Scientist: The target is a RimJ/RimL family protein N-acetyltransferase from Marininema.

Target sequence: MEDQAIHQESKQQFTIRKLKPTDAAAYREIRLRSLREHPEAFASDVEDSEAYNEDLSRFADQLQERPGQFLLGAIAQDGLLKGIAGLVQYDKKKLMHKGMLWGMYVAPEIRGHGMGRRLVDSVIEEARQIANLEQIYLCVVSDNHVAKGLYERIGFTTFGREPHAMKLGGQYLDEEHMVLFL

Starting binder: SVTLDEFFDVAERFRAEAPQDEETAGVYARAEQIYLMLRASGNADNDPAAQAEMRRMMERMERMMQ

Here is the predicted structure of the unmutated complex.
């Protein structure tokens, strides 16, 4: 019976794949959950808009296959979408060497050894296949030491800081802007 | 109303004209993020929340270019 010591909780089974327009409902749900849990990660008033969040077609549009744009999802064993991370390449001719990592979220119940790392590594792997793309940018709230630490260990470095980037609940939040060269 | 292209033109001018420090780099990166996310949604010109966000950010960038 010692051979049965493989502990299921020590190895989580996930499928990481590109999300498609047919994933729009699941994508909307995880974005709304992320907004509730981490409003500081959402500086845009558009994503707070009731009209935007009720319009499933907007979420499906974001998942349309386009060169230089994708969202990856982590699908748990129960078939549910539990993590996301996306990339969008700049579309201006002089800026197409640049892309932005965005939308990063991992649900608390699946956080464990390296799940955020796997998602970001998968984004980077996909980004290396995009023509002309040479560097990835992201922003992160300065106080989010866990996320910042993850990005630093992957190789991102800070190149800018926006003091008072957001005012939320009477508190000011700074943001750091980081870059990874591919 | 403000188009995404007009918004991004202001951001490019801001990058060139504002003081070259960490704060300017951060604010420009935020403007780039707004541009890319609104472009991906495909509806910025007609969305009142998107219009408000672009106008507010343009005003911020203009003030910092003083």
């Amino acid at each position: 019976m010692e051979d049965q010591a493989i502990h299921q909780e020590s190895k989580q089974q996930f499928t990481i794949r590109k999300l498609k327009p047919t994933d729009a409902a699941a994508y909307r749900e995880i974005r709304l959950r992320s907004l509730r849990e981490h409003p500081e990660a959402f500086a845009s008033d558009v994503e707070d808009s009731e009209a935007y969040n009720e319009d499933l077609s907007r979420f499906a549009d974001q998942l349309q296959e386009r060169p230089g744009q994708f969202l990856l999802g982590a699908i748990a064993q129960d078939g549910l979408l539990k993590g996301i991370a996306g990339l969008v390449q700049y579309d201006k001719k002089k800026l197409m060497h640049k892309g932005m990592l965005w939308g990063m979220y991992v649900a608390p119940e699946i956080r464990g050894h390296g799940m955020g790392r796997r998602l970001v590594d998968s984004v980077i792997e996909e980004a290396r296949q995009i023509a002309n793309l040479e560097q990835i940018y992201l922003c992160v709230v300065s106080d989010n030491h866990v996320a910042k630490g993850l990005y630093e260990r992957i190789g991102f470095t800070t190149f800018g800081r926006e003091p008072h980037a957001m005012k939320l609940g009477g508190q000011y939040l700074d943001e750091e802007h980081m870059v990874l060269f591919l | 109303s403000v188009t995404l292209d007009e918004f991004f033109d202001v951001a490019e001018r801001f990058r060139a004209e504002a003081p070259q420090d960490e704060e300017t780099a951060g604010v420009y990166a935020r403007a780039e993020q707004i541009y890319l996310m609104l472009r991906a949604s495909g509806n910025a010109d007609n969305d009142p929340a998107a219009q408000a966000e672009m106008r507010r950010m343009m005003e911020r960038m203009e003030r910092m270019m003083q």

Everything said here about structure and binding comes from computation, not experiment.

The first trial is E23R. The binder's E23 rests against the target's P163. What does reversing its charge do?

Colleague: Affinity is expected to stay about the same. Arginine rests on P163 too, so charge seems to matter little here.

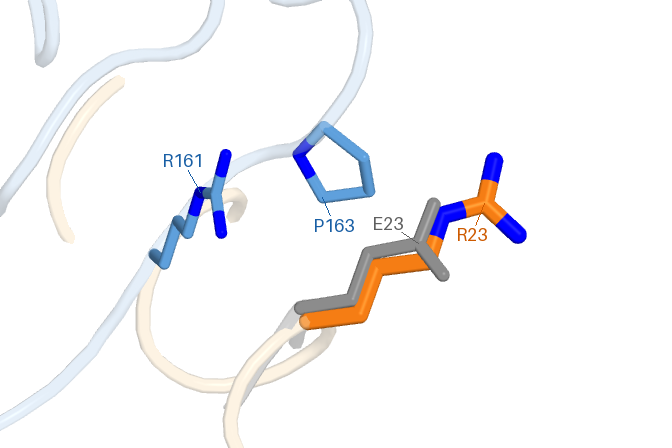
E23R beside the target's R161 and P163, with the old side chain gray, the new one orange and target residues blue. The close-ups each come from a single predicted structure, whose polar contacts are dashed; the text goes by what most predictions agree on, which may be fewer bonds.

Scientist: What about S41Y, on the binder's second helix? The serine only grazes the target's D61 and Q62.

Colleague: That is expected to enhance affinity, and it becomes the parent. Tyrosine hydrogen-bonds to the target's R31 and E47 and packs against V46, E47, Y52 and Q62. Its ring probably fills space that serine leaves empty, while its hydroxyl reaches polar partners.

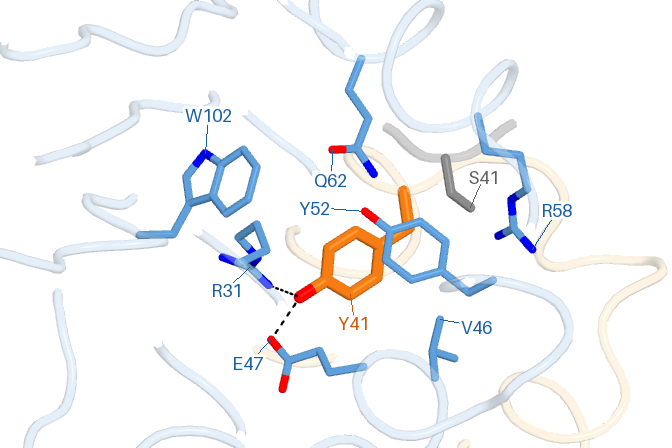
S41Y among the target's R31, V46, E47, Y52, Q62 and W102.

Scientist: Next is D5E/E53N. D5 forms a salt bridge with the target's K92, and E53, on the third helix, hydrogen-bonds to its S44.

Colleague: No real change in affinity is expected, so the parent stays. E5 keeps the bridge, while N53 scarcely reaches S44. That hydrogen bond may be dispensable, though the paired substitutions could offset each other.

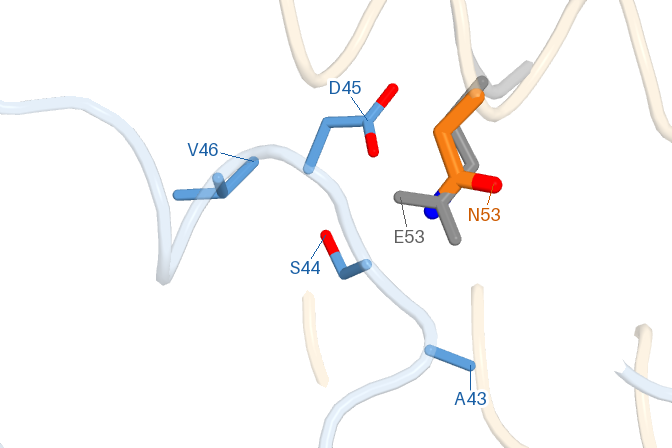
E53N near the target's A43, S44, D45 and V46.

Scientist: And E32A? The glutamate packs against the target's Y90, hydrogen-bonds to it and forms a salt bridge with K98.

Colleague: It is expected to reduce affinity. Alanine still touches Y90 but can make neither polar interaction, which likely explains the loss.

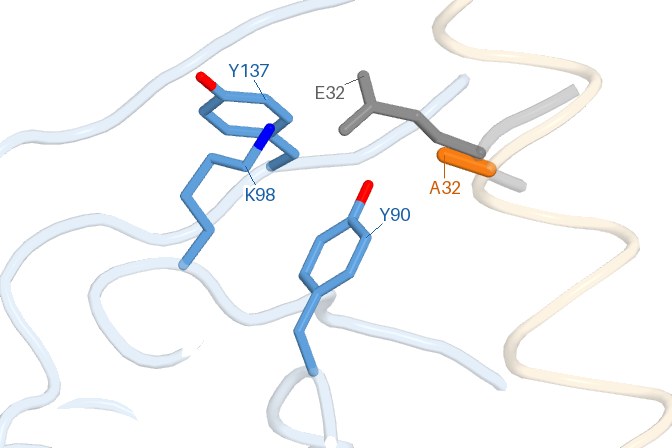
E32A with the target's Y90, K98 and Y137.

Scientist: In R39L, the arginine being replaced has a salt bridge to the target's D91 and a hydrogen bond to the Q89 backbone.

Colleague: The substitution is expected to enhance affinity and is carried forward. Leucine gives up both bonds and packs on the target's V88 and D91. Nonpolar contact with V88 may be worth more than a charge pair that competes with water.

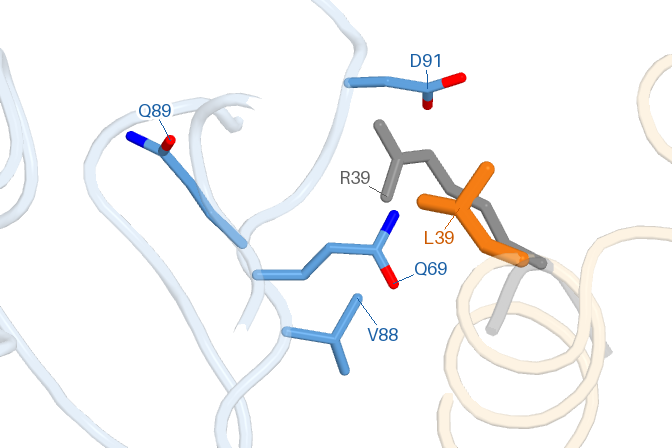
R39L beside the target's Q69, V88, Q89 and D91.

Scientist: How does L36A fare? That leucine lies against the target's V88, Y90 and M100.

Colleague: Reduced affinity is expected. Alanine keeps Y90 and M100 but loses V88, and the binder's E32 loses its hydrogen bond to Y90. This hydrophobic patch seems to need the larger side chain.

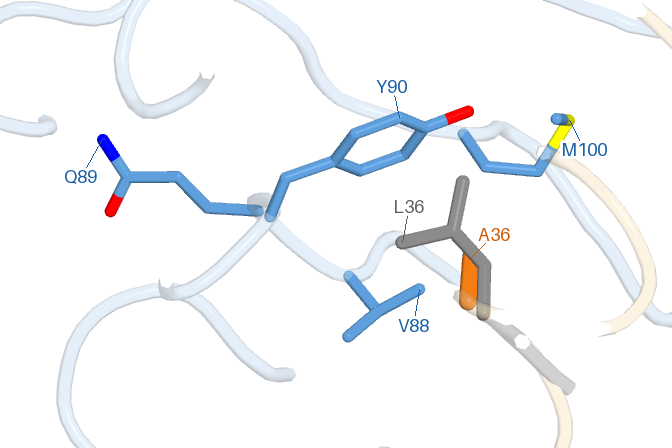
L36A facing the target's V88, Q89, Y90 and M100.

Scientist: Then A49L, on the third helix, where alanine touches the target's D45 and V46.

Colleague: Expected affinity hardly moves, and the parent stands. Leucine leaves those residues and only brushes the target's S49 and Y52, so its added bulk apparently finds little to pack against.

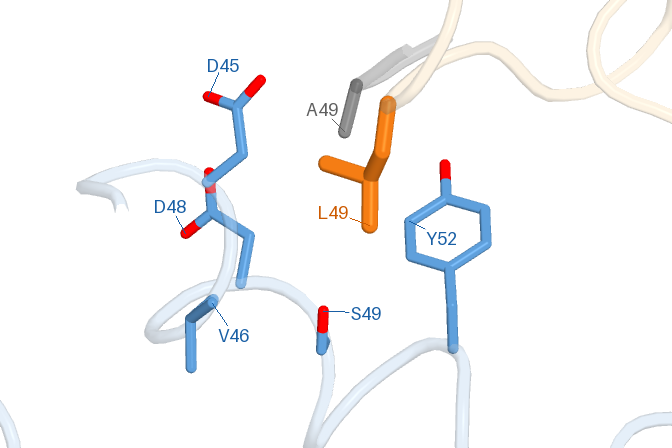
A49L near the target's D45, V46, D48, S49 and Y52.

Scientist: What happens with L39K? The parent's leucine contacts the target's V88 and D91.

Colleague: Lysine is expected to reduce affinity. It restores a salt bridge to D91 but loses V88. With both arginine and lysine trailing leucine, packing looks more valuable here than positive charge.

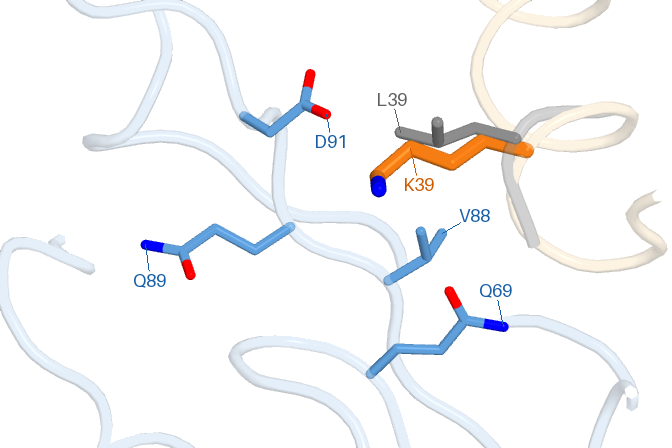
L39K with the target's Q69, V88, Q89 and D91.

Scientist: Now G26H/E32L. The glycine sits just within reach of the target's E162 and H177, and E32 holds its Y90 and K98.

Colleague: Together they are expected to reduce affinity sharply, and no reliable binding arrangement emerges. Leucine cannot make glutamate's polar bonds, and histidine may crowd a close approach, but their shares cannot be separated.

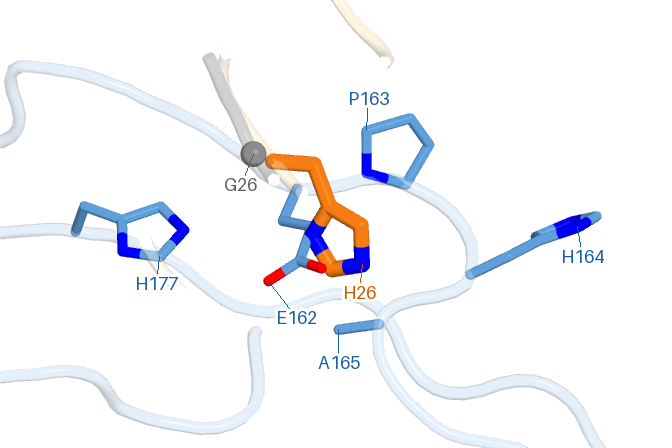
G26H laid onto the parent's pose, near the target's E162, P163, H164, A165 and H177.

Scientist: And A49K? The binder's alanine still touches the target's D45 and V46.

Colleague: This one is expected to enhance affinity, giving a new parent. Lysine keeps both contacts, unlike leucine. Its charge may suit the nearby acidic D45, E47 and D48 of the target, although no salt bridge appears.

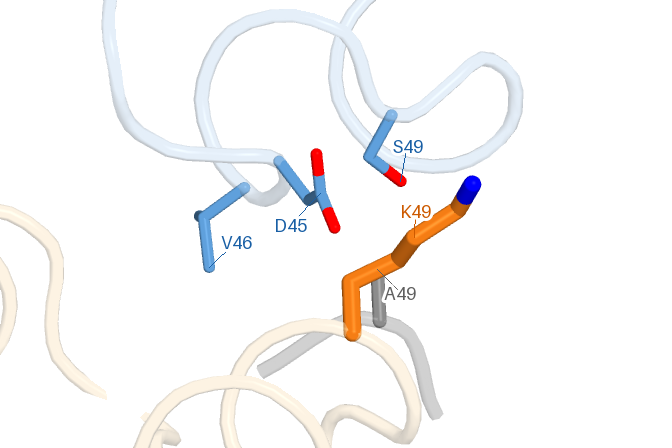
A49K beside the target's D45, V46 and S49.

Scientist: M37S changes a second-helix methionine that packs against the target's S44 and E47.

Colleague: Affinity is expected to fall. Serine loses both contacts and only skims the target's M100, probably leaving a gap that the long, flexible methionine fills.

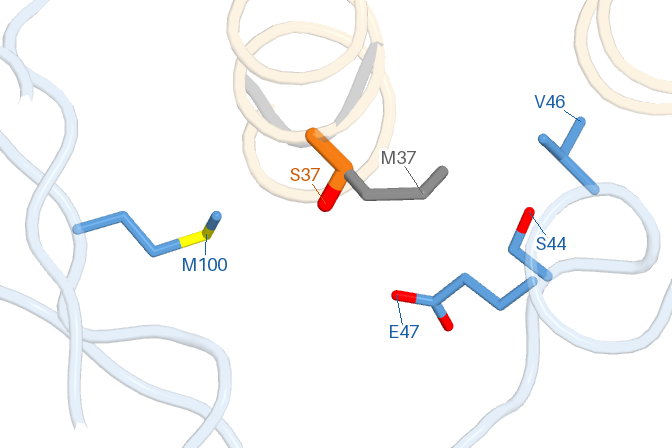
M37S among the target's S44, V46, E47 and M100.

Scientist: What of E32D/Y35R? E32 engages the target's Y90 and K98, while Y35 packs on Y90 and hydrogen-bonds to D91.

Colleague: A large reduction in affinity is expected, with no trustworthy model of the complex. Aspartate may be too short for glutamate's partners, and arginine may replace the ring poorly. Either or both could be responsible.

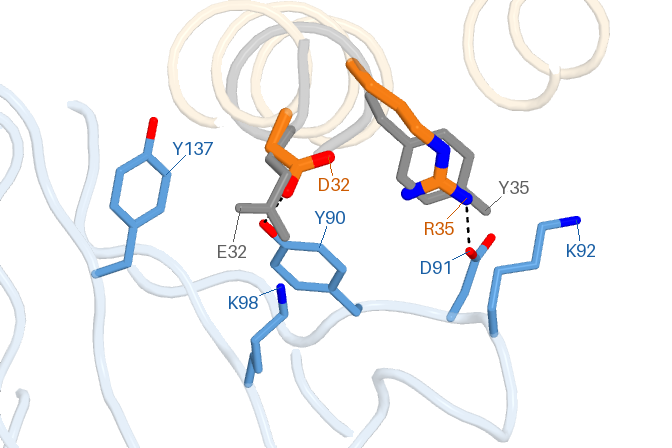
E32D/Y35R with the target's Y90, D91, K92, K98 and Y137.

Scientist: N43D is in a binder loop, where asparagine makes only glancing contact with the target's R58.

Colleague: It is expected to reduce affinity. Aspartate is just as marginal to R58 and forms no salt bridge. The contacts don't explain the result.

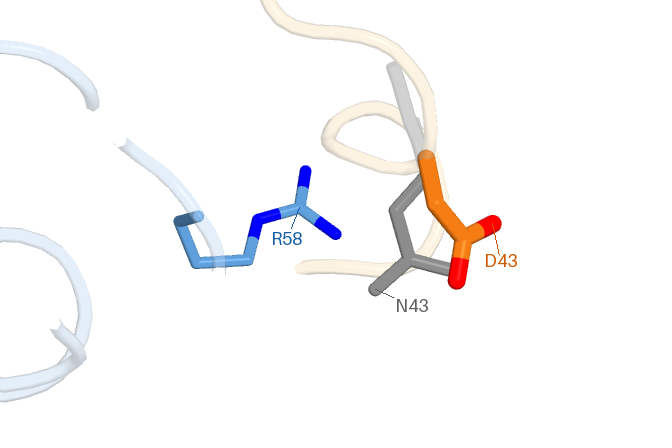
N43D near the target's R58.

Scientist: On the first helix, F8 packs against the target's K92 and L95. What does F8Y do?

Colleague: It should leave predicted affinity essentially unchanged, so F8 stays. Tyrosine makes the same contacts, and its hydroxyl seems to add nothing.

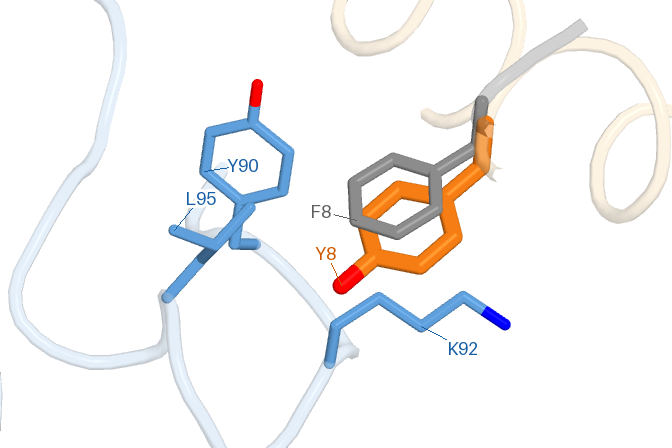
F8Y beside the target's Y90, K92 and L95.

Scientist: How about E32M, replacing the glutamate bonded to the target's Y90 and K98?

Colleague: That is expected to reduce affinity greatly. Methionine packs on Y90 but loses the hydrogen bond and salt bridge, and contacts shift elsewhere along the helix. Taken with alanine, this suggests that the carboxylate matters and that length cannot replace it.

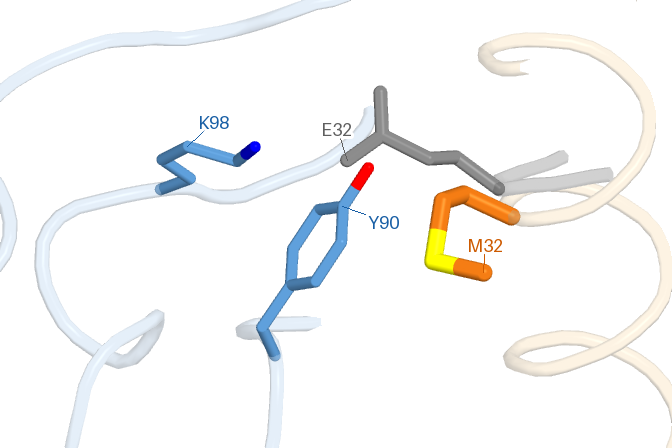
E32M with the target's Y90 and K98.

Scientist: Next, F8I/A29G. F8 lies on the target's K92 and L95. A29 touches its H177 and makes a backbone hydrogen bond to Y137.

Colleague: The pair is expected to enhance affinity, and both enter the parent. I8 keeps K92 and L95 and adds Y90, while G29 retains the Y137 bond but loses H177. The binder's E12 also meets the target's L95, and its Y28 hydrogen-bonds to K98. The helices may settle in better, but neither substitution can be credited alone.

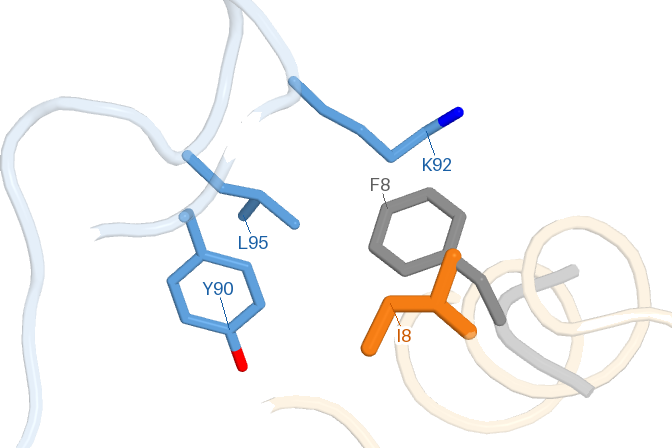
F8I against the target's Y90, K92 and L95.

Scientist: And D5E by itself? The aspartate forms a salt bridge with the target's K92.

Colleague: Affinity is expected to hold about level, and the parent keeps D5. Glutamate makes the same bridge, so either acid appears to serve.

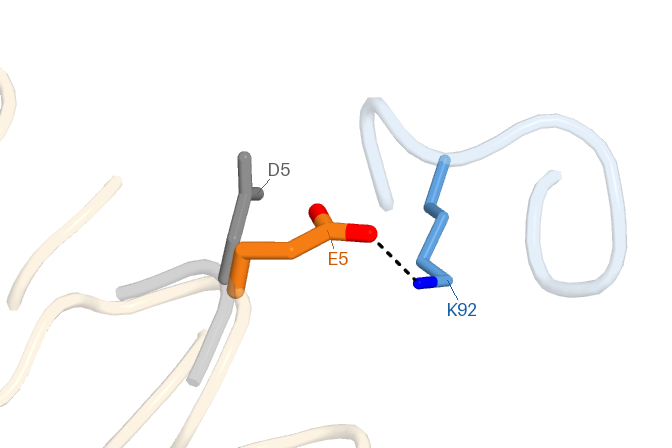
D5E beside the target's K92.

Scientist: What about Y35M? The tyrosine packs on the target's Y90 and hydrogen-bonds to D91.

Colleague: Expect a steep reduction in affinity. Methionine still touches Y90 but loses the D91 bond, and the binder's I8 and E32 stop packing on Y90. Tyrosine probably both anchors this region and supports its neighbors.

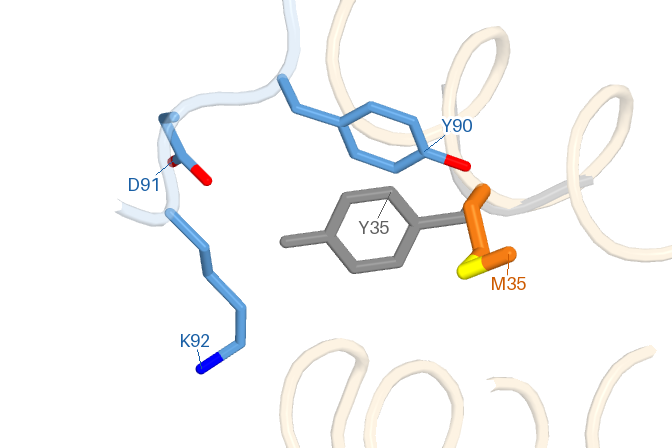
Y35M with the target's Y90, D91 and K92.

Scientist: Which design comes out best overall?

Colleague: The one carrying F8I/A29G/R39L/S41Y/A49K. It is expected to have much greater affinity than the starting binder, and its interface is modelled with confidence.

Final sequence: SVTLDEFIDVAERFRAEAPQDEETAGVYGRAEQIYLMLLAYGNADNDPKAQAEMRRMMERMERMMQ

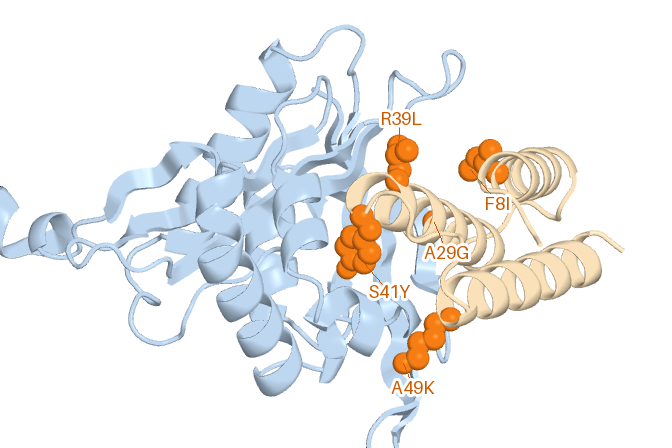
The whole final complex, with the target pale blue, the binder pale orange and side chains that differ from the start as orange spheres.

Scientist: So what does this target want from a binder?

Colleague: The predictions favor an interface carried mainly by the binder's second helix. They call for glutamate at 32 and tyrosine at 35 to engage the target's Y90, D91 and K98. They favor leucines at 36 and 39 against the target's V88, methionine at 37, and tyrosine at 41 reaching its R31, E47 and Y52. Beyond these, they prefer lysine at 49 near the target's acidic stretch, and isoleucine at 8 together with glycine at 29. Binder position 5 accepts either acid, and 23 either charge.

The predictions argue against removing the carboxylate at 32, replacing tyrosine at 35 with methionine, shrinking 36 or 37, and putting a positive charge at 39 or aspartate at 43.